Student: This site on the target sets arginines and lysines close to acidic residues, with prolines and aromatic rings between them. A binder's charge that suits one spot may clash a few atoms away, and the greasy patches need something other than charge. The target is an adenine methyltransferase from Bacillaceae, an enzyme that adds methyl groups to adenine; the sequence may be one domain of it.

Target sequence: MADNAKCERFFSPEENGLLQEWSGTCWMNPPYGREIGKWVKKAYESSQKAGVTVVCLLPARTDTKWWHEYCMKGEIRLIKGRLTFEGGKHPAPFPSAIVIFGERAHPGKTTSFIC

Starting antibody, heavy-chain and light-chain variable domains: VH: EVQLQQSGAELVKPGASVKLSCKASGYTSTRADMHWVKQRPGRGLEWIGRINIGNDNTKYNLKFKSKATLTVDKPSSTAYMQLSSLTSEDSAVYYCAREDLYSMYGLQYWGQGTTLTVSS VL: QAVVTQESALTTSPGETVTLTCRSSTGAVGDDYMVNWVQEKPRHLFTGLIGGIDVRVPGVPARFSGSLIGNKAALTITGAQTEDEAIYFCALLGSDYTVFGGGTKLTVL

Predicted complex (target, then binder):
């Protein structure tokens, strides 16, 4: 899929019978195509259960419905620069953000992602 | 990079069936859909359907659901479209187009097209 | 089923900026489906240009850009060249279906 970011390791939710909680935190890097909104919705709704935090790696598509309906309800950390995803040969042609939903998130807060 | 090579032109009679192929080469992933598209002069592009390379799941334009059957052979990286009960309305150029599901590029790669002529 | 509408033809000159538009009969084109721009050059040569409204496919010249203007998708060619003379299709890629627009024939004189 994409290379991991230099600063962090990310786990793809693609083997994702593994949306099991990991010390209260789940990591999600969804398919970025036509179905991304469904994944973001699922992440938000899952995070509404007690003790659940979902950390998403998403394209920073602030012009989409799913960004406004869900991401704006979470904590947003903007990534400076372009990521090269595992398996990719070039930096992504889009900016990225970390969006955090659930108990450990600070809804409405937007900051820079510091690695 | 991916290249799509389609099978050659076909001349067939009404009532027959035909099976068109689309072979992918280069870097290919099973996390992709192969789309099939019909083009007739003056009629633009009509989407026929798509098949997921990895799990064979299909979606069809309702107009083509009884006309087209999409399959894939993973070992050969070849997608197929069978068109049945051919009529003159099926005369067209048919394209395959590949969509990588984990990118934002859409219908990035296209085959060169296969001309189908249905003639009495 | 949605109808996707594009200008049937546009004429421009080398060096000029031209914008092609794409409208869906069912509303805004950017909601939860992928907008894609595809170029058809003579002898049935199809190439993807833009995905995800504004994401340029690798290898596509920088003069091509995508955007969302109101409820429409737009393809802008900044500094058109004679080789850009082609037919441009807009597509809406959804979960259950894909719909193409009628195509815009761009003439560069």
């Amino acid at each position: 899929m994409a290379d991991n970011a230099k600063c962090e390791r990310f786990f793809s939710p693609e083997e994702n019978g593994l949306l099991q909680e990991w010390s209260g935190t789940c990591w999600m890097n969804p398919p970025y195509g036509r179905e991304i909104g469904k994944w973001v919705k699922k992440a938000y709704e899952s995070s509404q259960k007690a003790g659940v935090t979902v950390v998403c790696l998403l394209p920073a598509r602030t012009d989409t419905k799913w960004w406004h309906e869900y991401c704006m309800k979470g904590e947003i950390r903007l990534i400076k620069g372009r990521l090269t995803f595992e398996g990719g040969k070039h930096p992504a042609p889009f900016p990225s953000a970390i969006v955090i939903f659930g108990e450990r998130a600070h809804p409405g807060k937007t900051t820079s992602f510091i690695c | 990079e991916v290249q799509l090579q389609q099978s050659g032109a076909e001349l067939v009679k009404p009532g027959a069936s035909v099976k068109l192929s689309c072979k992918a080469s280069g870097y290919t992933s099973t996390r992709a859909d192969m789309h099939w598209v019909k083009q007739r002069p003056g009629r633009g592009l009509e989407w026929i359907g798509r098949i997921n390379i990895g799990n064979d799941n299909t979606k069809y334009n309702l107009k083509f659901k009884s006309k087209a059957t999409l399959t894939v052979d993973k070992p050969s990286s070849t997608a197929y479209m069978q068109l049945s009960s051919l009529t003159s309305e099926d005369s067209a150029v048919y394209y395959c187009a590949r969509e990588d599901l984990y990118s934002m590029y859409g219908l990035q790669y296209w085959g060169q097209g296969t001309t189908l002529t249905v003639s009495s | 089923q949605a109808v996707v509408t594009q200008e049937s033809a546009l004429t421009t000159s080398p060096g000029e900026t031209v914008t092609l538009t794409c409208r869906s009969s069912t509303g805004a084109v950017g909601d939860d489906y992928m907008v894609n721009w595809v170029q058809e050059k003579p002898r049935h040569l199809f190439t993807g240009l833009i995905g995800g409204i504004d994401v340029r496919v690798p290898g596509v010249p920088a003069r091509f850009s995508g955007s969302l203007i109101g409820n429409k998708a737009a393809l802008t060619i900044t500094g058109a060249q004679t080789e850009d003379e082609a037919i441009y299709f807009c597509a809406l890629l959804g979960s259950d279906y894909t719909v193409f627009g009628g195509g815009t024939k761009l003439t560069v004189l």

Tutor: Residues are numbered sequentially along each chain. The structures and binding effects here are all computed, not measured, and only experiments could confirm them. Each variant is compared with the parent sequence, meaning the best design so far.

Student: The first variant pairs heavy-chain p.Ser103Val, in CDR-H3, with light-chain p.Ser95Val, in CDR-L3. The heavy-chain serine has no steady target contact, while the light-chain serine hydrogen-bonds to target Lys38. What happens?

Tutor: The pair is predicted to be deleterious, so the parent sequence stands. The variant's modelled pose is too uncertain to read new contacts. Valine's side chain cannot hydrogen-bond, so losing the link to Lys38 may contribute, but the two replacements are not separated.

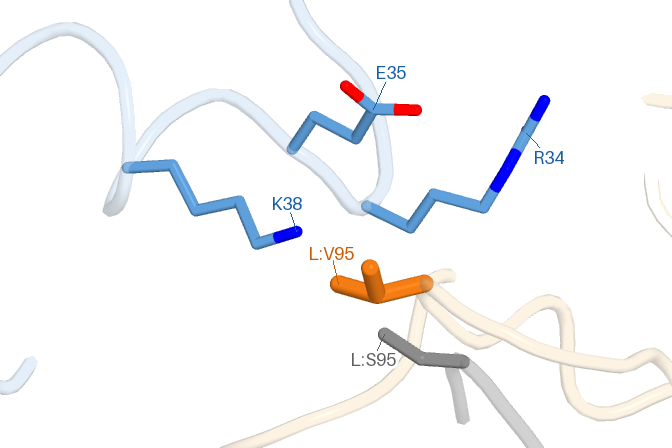
Light-chain p.Ser95Val, old side chain gray, new one orange, with target Arg34, Glu35 and Lys38 in blue. The close-ups each come from a single predicted structure, whose polar contacts are dashed; the discussion ignores those that don't recur across predictions.

Student: Next is heavy-chain p.Asp56Gly in CDR-H2. That aspartate has no steady contact with the target. Does removing its side chain matter?

Tutor: It is predicted to be neutral, and the parent sequence is kept. Gly56 touches nothing steadily either. Nearby, heavy-chain Asn55 gains a hydrogen bond to the backbone of target Pro13, and Asn57 gains one to target Asn16, yet neither shows up as a computed gain.

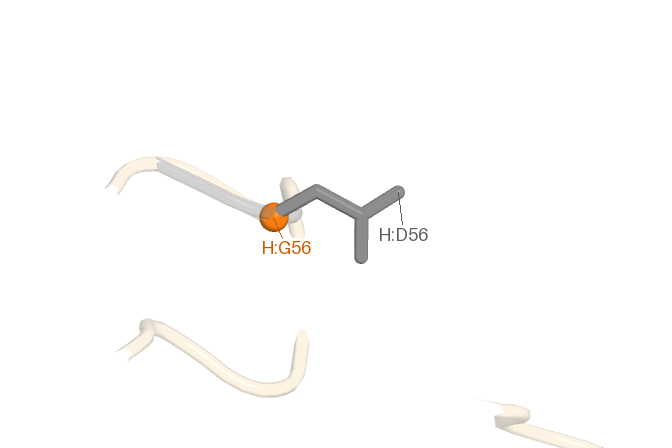
Heavy-chain p.Asp56Gly, with the old binder laid onto the new pose; no target residue is close enough to be drawn.

Student: Heavy-chain p.Asp33Glu changes CDR-H1, where Asp33 forms a salt bridge with target Arg34. The charge stays and the side chain grows by one carbon. Is that tolerated?

Tutor: Yes: computed binding is essentially unchanged, and Asp33 stays in the parent sequence. Glu33 keeps the salt bridge to Arg34, which probably explains the small effect. Asn55 also gains a hydrogen bond to the backbone of target Pro13.

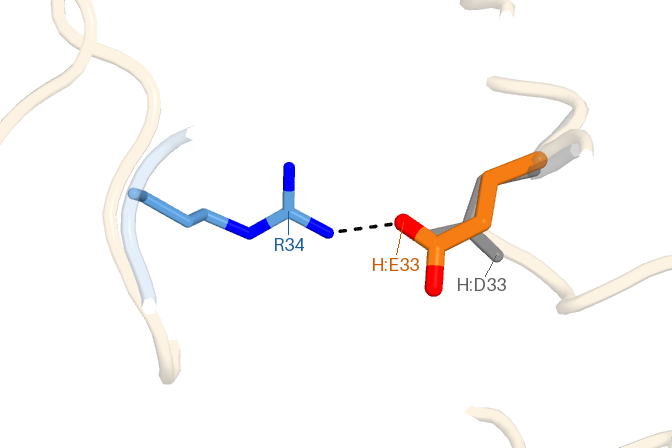
Heavy-chain p.Asp33Glu beside target Arg34, with the old binder laid onto the new pose.

Student: Now two replacements together: heavy-chain p.Tyr102Val in CDR-H3 and light-chain p.Gly94Leu in CDR-L3. Tyr102 packs against target Pro30 and Pro31, and Gly94 uses its backbone to hydrogen-bond to target Arg34.

Tutor: Computed binding goes down, and neither is carried forward. No new contacts can be read with confidence. Valine has no aromatic ring to lay against the prolines, which is a plausible part of the loss, but leucine at 94 may share the blame.

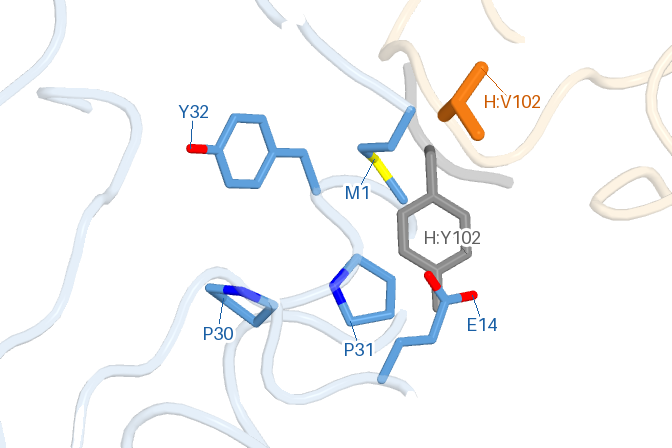
Heavy-chain p.Tyr102Val, laid onto the earlier design's pose, near target Met1, Glu14, Pro30, Pro31 and Tyr32.

Student: Back to CDR-H1 with heavy-chain p.Asp33Asn. The shape is nearly the same, but the negative charge that pairs with target Arg34 is gone.

Tutor: That one is predicted to be deleterious, so Asp33 remains. The variant's contacts are too uncertain to describe. Since glutamate is tolerated here and asparagine is not, the negative charge facing Arg34 is the likely key.

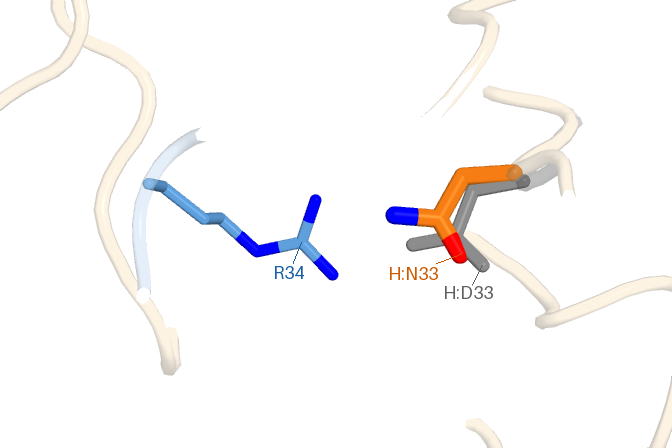
Heavy-chain p.Asp33Asn, laid onto the earlier design's pose, beside target Arg34.

Student: Light-chain p.Ser95Lys puts a long, positive side chain where Ser95 hydrogen-bonds to target Lys38. Does the extra reach help?

Tutor: Computed binding goes down, and Ser95 stays. The new pose is not reliable enough to say where Lys95 settles. Repulsion is the likely reason: a positive charge has been added beside target Lys38, with Arg34 also nearby.

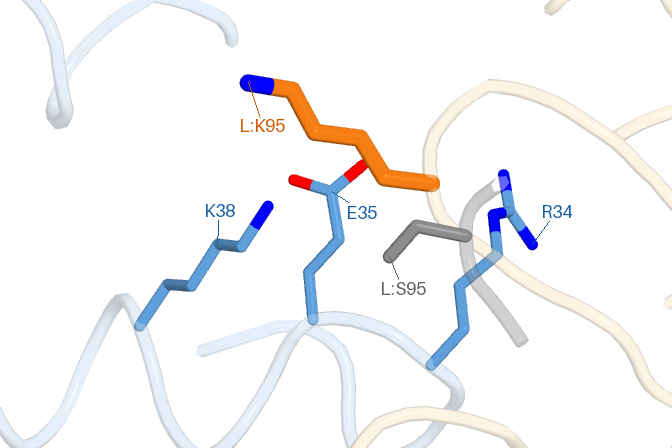
Light-chain p.Ser95Lys with target Arg34, Glu35 and Lys38.

Student: Heavy-chain p.Arg31Tyr, in CDR-H1, gives up a salt bridge between Arg31 and target Glu14 and offers an aromatic ring instead. Which counts for more?

Tutor: The ring: the replacement is predicted to be beneficial, and Tyr31 joins the parent sequence. It packs against target Pro13 and Pro31 and hydrogen-bonds to Glu35. In CDR-H3, Leu101 now packs on target Arg34 and pairs backbone to backbone with Gly33, as Tyr102 does with target Tyr32, though Tyr105 loses its packing on Pro93. Tyrosine probably suits this spot because it is both aromatic and able to hydrogen-bond.

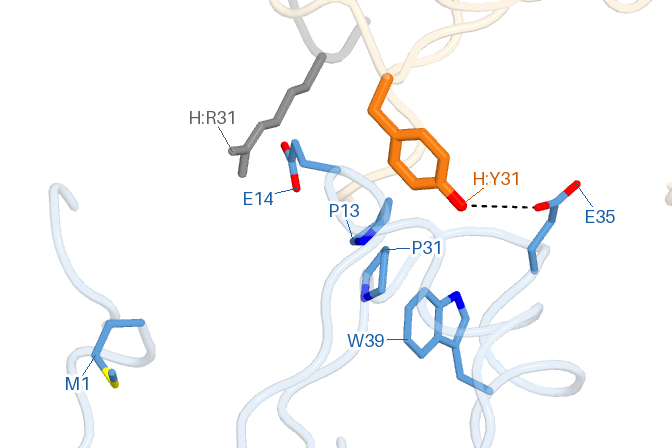
Heavy-chain p.Arg31Tyr with target Met1, Pro13, Glu14, Pro31, Glu35 and Trp39.

Student: From that new parent, heavy-chain p.Ser103Arg comes with light-chain p.Asp54Gly. Ser103 now has a backbone-to-backbone hydrogen bond with target Gly33. Asp54, in CDR-L2, forms a salt bridge with target Arg61 but also sits close to the like-charged Asp63.

Tutor: The drop in computed binding is large, and both are rejected. No trustworthy new contacts emerge. Glycine cannot replace the charge that pairs with Arg61, which may account for some of the loss; how much belongs to Arg103 is unknown.

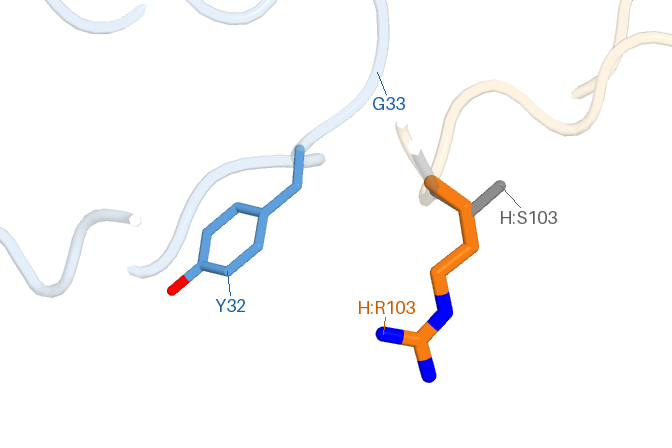
Heavy-chain p.Ser103Arg, laid onto the earlier design's pose, near target Tyr32 and Gly33.

Student: Heavy-chain p.Asp33Glu returns, this time with Tyr31 as its neighbor. Asp33 still pairs with target Arg34. Is the answer the same as before?

Tutor: No. Here it is predicted to be deleterious, and Asp33 is kept. Glu33 still forms the salt bridge, but the whole pose shifts and Tyr31 loses its contacts with target Pro13, Pro31 and Glu35. Tyr102 packing on Pro30 and Tyr105 packing on Pro93 do not make up for it. The longer acid may fit poorly beside Tyr31.

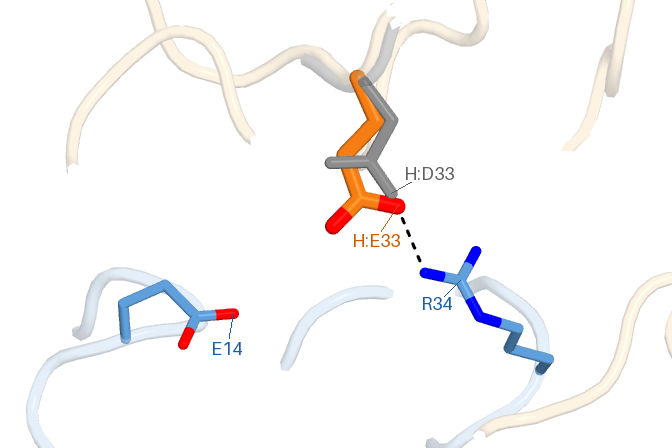
Heavy-chain p.Asp33Glu with target Glu14 and Arg34, the old binder laid onto the new pose.

Student: Light-chain p.Ser95Asp offers a negative charge in CDR-L3. In the current parent, Ser95 makes only slight contact with target Arg34 and Lys38.

Tutor: Computed binding goes up, and Asp95 is carried forward. It forms a salt bridge with target Arg34, despite sitting close to the like-charged Glu35. Heavy-chain Tyr31 also gains a hydrogen bond to target Trp39. Opposite charge is the likely benefit, in keeping with the poor result for lysine here.

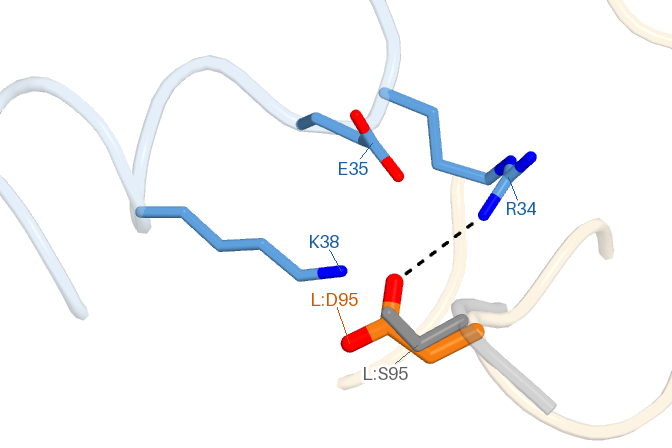
Light-chain p.Ser95Asp with target Arg34, Glu35 and Lys38.

Student: Heavy-chain p.Thr30Ser, in CDR-H1, removes one methyl group. Thr30 only grazes target Glu14.

Tutor: It is predicted to be neutral, so Thr30 stays. Ser30 makes the same glancing contact, and a small change at the margin of the interface would be expected to matter little.

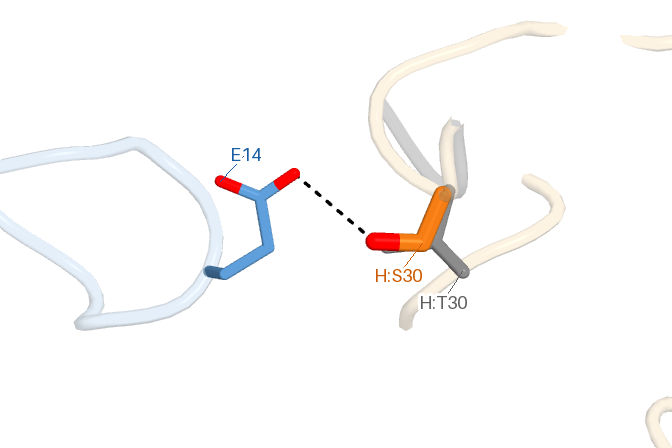
Heavy-chain p.Thr30Ser beside target Glu14.

Student: A ring serves well at heavy-chain position 31. What of p.Asp33Tyr, two residues along, where Asp33 holds its salt bridge to target Arg34?

Tutor: This one is predicted to be deleterious, and Asp33 stays. Tyr33 does pack on Arg34 and hydrogen-bond to target Glu35, but Tyr31 loses its own bond to Glu35, and light-chain Asp95 loses its salt bridge with Arg34. Packing on the arginine seems a poor substitute for pairing with its charge.

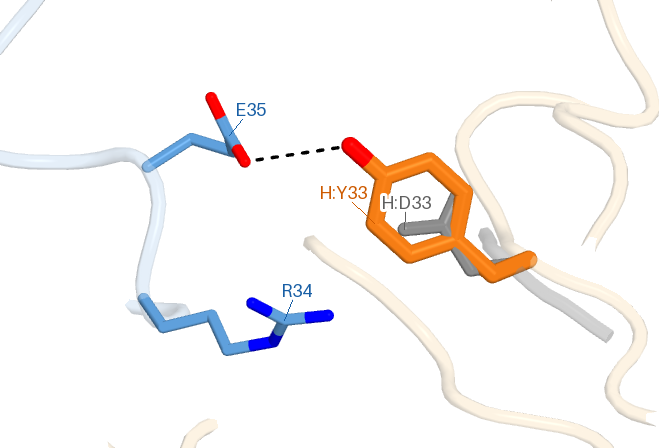
Heavy-chain p.Asp33Tyr with target Arg34 and Glu35.

Student: Heavy-chain p.Ser103Pro puts a rigid residue in CDR-H3, where Ser103 lightly touches target Tyr32, Gly33 and Arg34.

Tutor: Computed binding goes down by a large margin, so Ser103 remains. The new pose cannot be read reliably, and such slight contacts do not by themselves explain so big a loss. Proline's stiffness may disturb the loop.

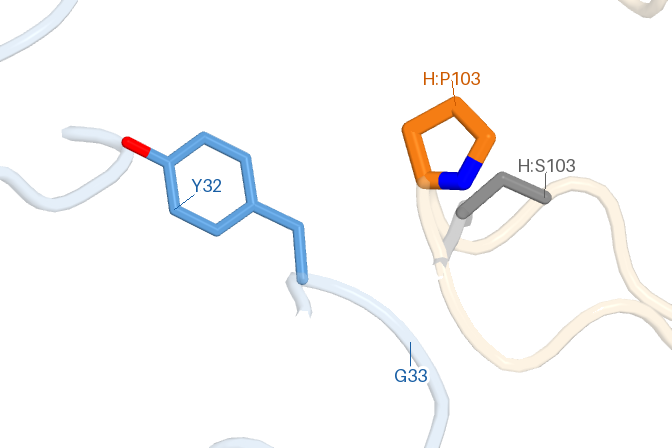
Heavy-chain p.Ser103Pro, laid onto the earlier design's pose, near target Tyr32 and Gly33.

Student: Next, heavy-chain p.Asp33Asn is combined with p.Leu101Phe. Asp33 pairs with target Arg34; Leu101 packs on Arg34 and shares a backbone-to-backbone hydrogen bond with Gly33.

Tutor: The pair is predicted to be strongly deleterious, and the parent sequence is unchanged. Its contacts are not dependable. Losing the charge at 33 probably hurts, as it seems to when asparagine is tried alone, but phenylalanine's share cannot be isolated.

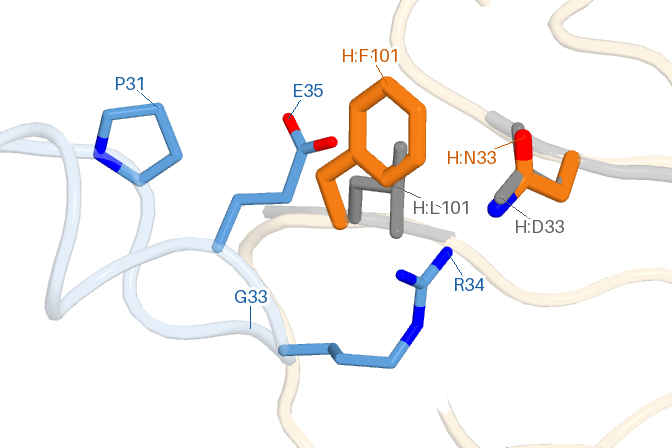
Heavy-chain p.Asp33Asn and p.Leu101Phe, laid onto the earlier design's pose, with target Pro31, Gly33, Arg34 and Glu35.

Student: Heavy-chain p.Asp33Ile arrives with light-chain p.Asp31Thr. The first removes the salt-bridge partner of target Arg34; the second alters CDR-L1, where Asp31 packs on target Lys65.

Tutor: Computed binding goes down, and both are dropped. Ile33 and Thr31 make only faint contact with Arg34 and Lys65, and light-chain Asp95 also loses its salt bridge with Arg34. An uncharged side chain at 33 is a likely cause, though the threonine may contribute.

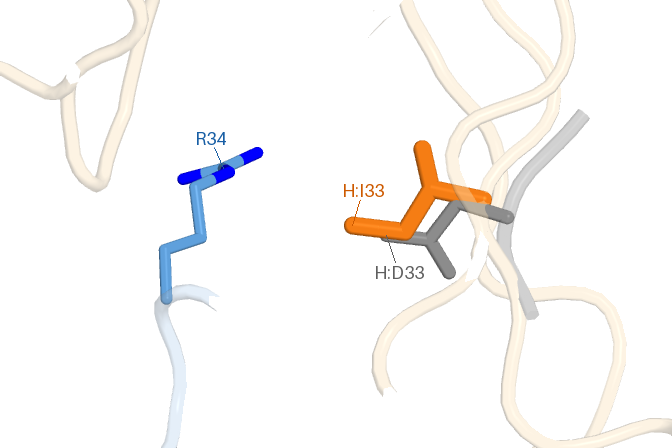
Heavy-chain p.Asp33Ile beside target Arg34.

Student: Light-chain p.Asp95Thr tests the acid in CDR-L3 that pairs with target Arg34 and lies near Glu35. Threonine is polar but uncharged.

Tutor: It is predicted to be deleterious, so Asp95 stays. Thr95 only brushes Arg34 and Lys38, and heavy-chain Tyr31 loses its hydrogen bond to target Trp39. The missing negative charge is the simplest explanation.

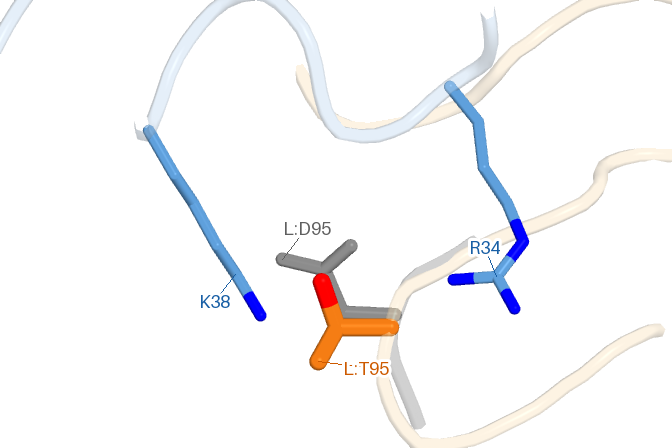
Light-chain p.Asp95Thr with target Arg34 and Lys38.

Student: Two CDR-L1 replacements come together: light-chain p.Asp31Arg and p.Met34Phe. Asp31 packs on target Lys65, and Met34 packs on Gly33 and Arg34.

Tutor: The pair is predicted to be beneficial, and both enter the parent sequence. Arg31 forms a salt bridge with target Asp63 and packs on Arg61, Asp63 and Thr64, though it sits near Arg61's like charge. Phe34 still packs on Gly33 and Arg34. Light-chain Asp32 trades its salt bridge with Lys65 for a hydrogen bond to that residue's backbone, and Gly52 loses its backbone hydrogen bond to Arg61. The new pairing with Asp63 may outweigh these losses, but the two replacements' shares are unknown.

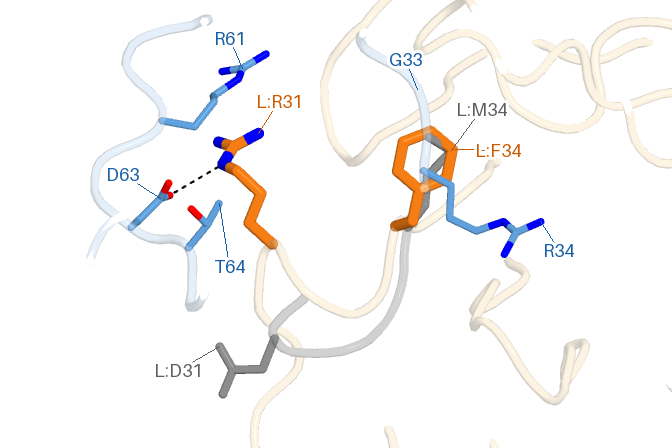
Light-chain p.Asp31Arg and p.Met34Phe with target Gly33, Arg34, Arg61, Asp63 and Thr64, the old binder laid onto the new pose.

Student: Which design comes out best overall?

Tutor: This last parent sequence, carrying heavy-chain p.Arg31Tyr and light-chain p.Ser95Asp, p.Asp31Arg and p.Met34Phe. Its computed binding is far better than the starting design's, with moderate confidence in the modelled interface.

Final design, heavy-chain and light-chain variable domains: VH: EVQLQQSGAELVKPGASVKLSCKASGYTSTYADMHWVKQRPGRGLEWIGRINIGNDNTKYNLKFKSKATLTVDKPSSTAYMQLSSLTSEDSAVYYCAREDLYSMYGLQYWGQGTTLTVSS VL: QAVVTQESALTTSPGETVTLTCRSSTGAVGRDYFVNWVQEKPRHLFTGLIGGIDVRVPGVPARFSGSLIGNKAALTITGAQTEDEAIYFCALLGDDYTVFGGGTKLTVL

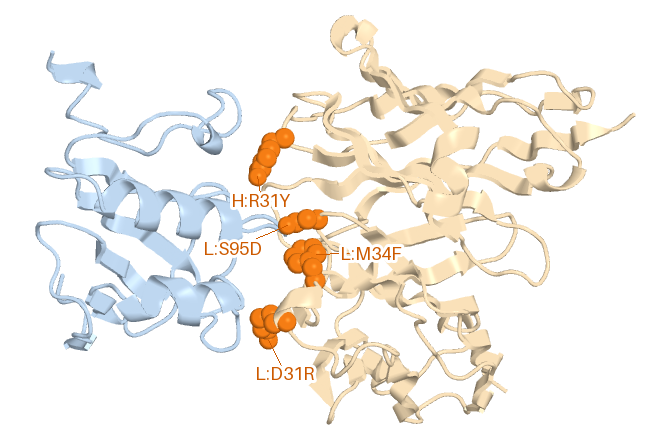
The whole final complex, target pale blue and binder pale orange, with side chains that differ from the start as orange spheres.

Student: What, then, does this target want from a binder?

Tutor: Above all, the predictions favor negative charge around target Arg34. Heavy-chain position 33 wants aspartate: glutamate is neutral beside Arg31 but deleterious beside Tyr31, and no uncharged replacement there does well, alone or in company. Light-chain position 95 also favors aspartate over serine or threonine, and lysine is best avoided.

Heavy-chain position 31 favors tyrosine, which can use the prolines as well as Glu35 and Trp39. In CDR-L1, arginine at 31 and phenylalanine at 34 are favored as a pair, with arginine facing Asp63.

In CDR-H3, serine at 103 is the safest choice: proline is strongly disfavored, while valine and arginine fail only in company. It also seems prudent to keep heavy-chain Tyr102 and Leu101 and light-chain Gly94 and Asp54, though each was changed only alongside another residue. Heavy-chain positions 30 and 56 look tolerant of the small changes tried. The broad lesson is to match each charge to its immediate neighbor, and to check that a new side chain leaves the contacts around it intact.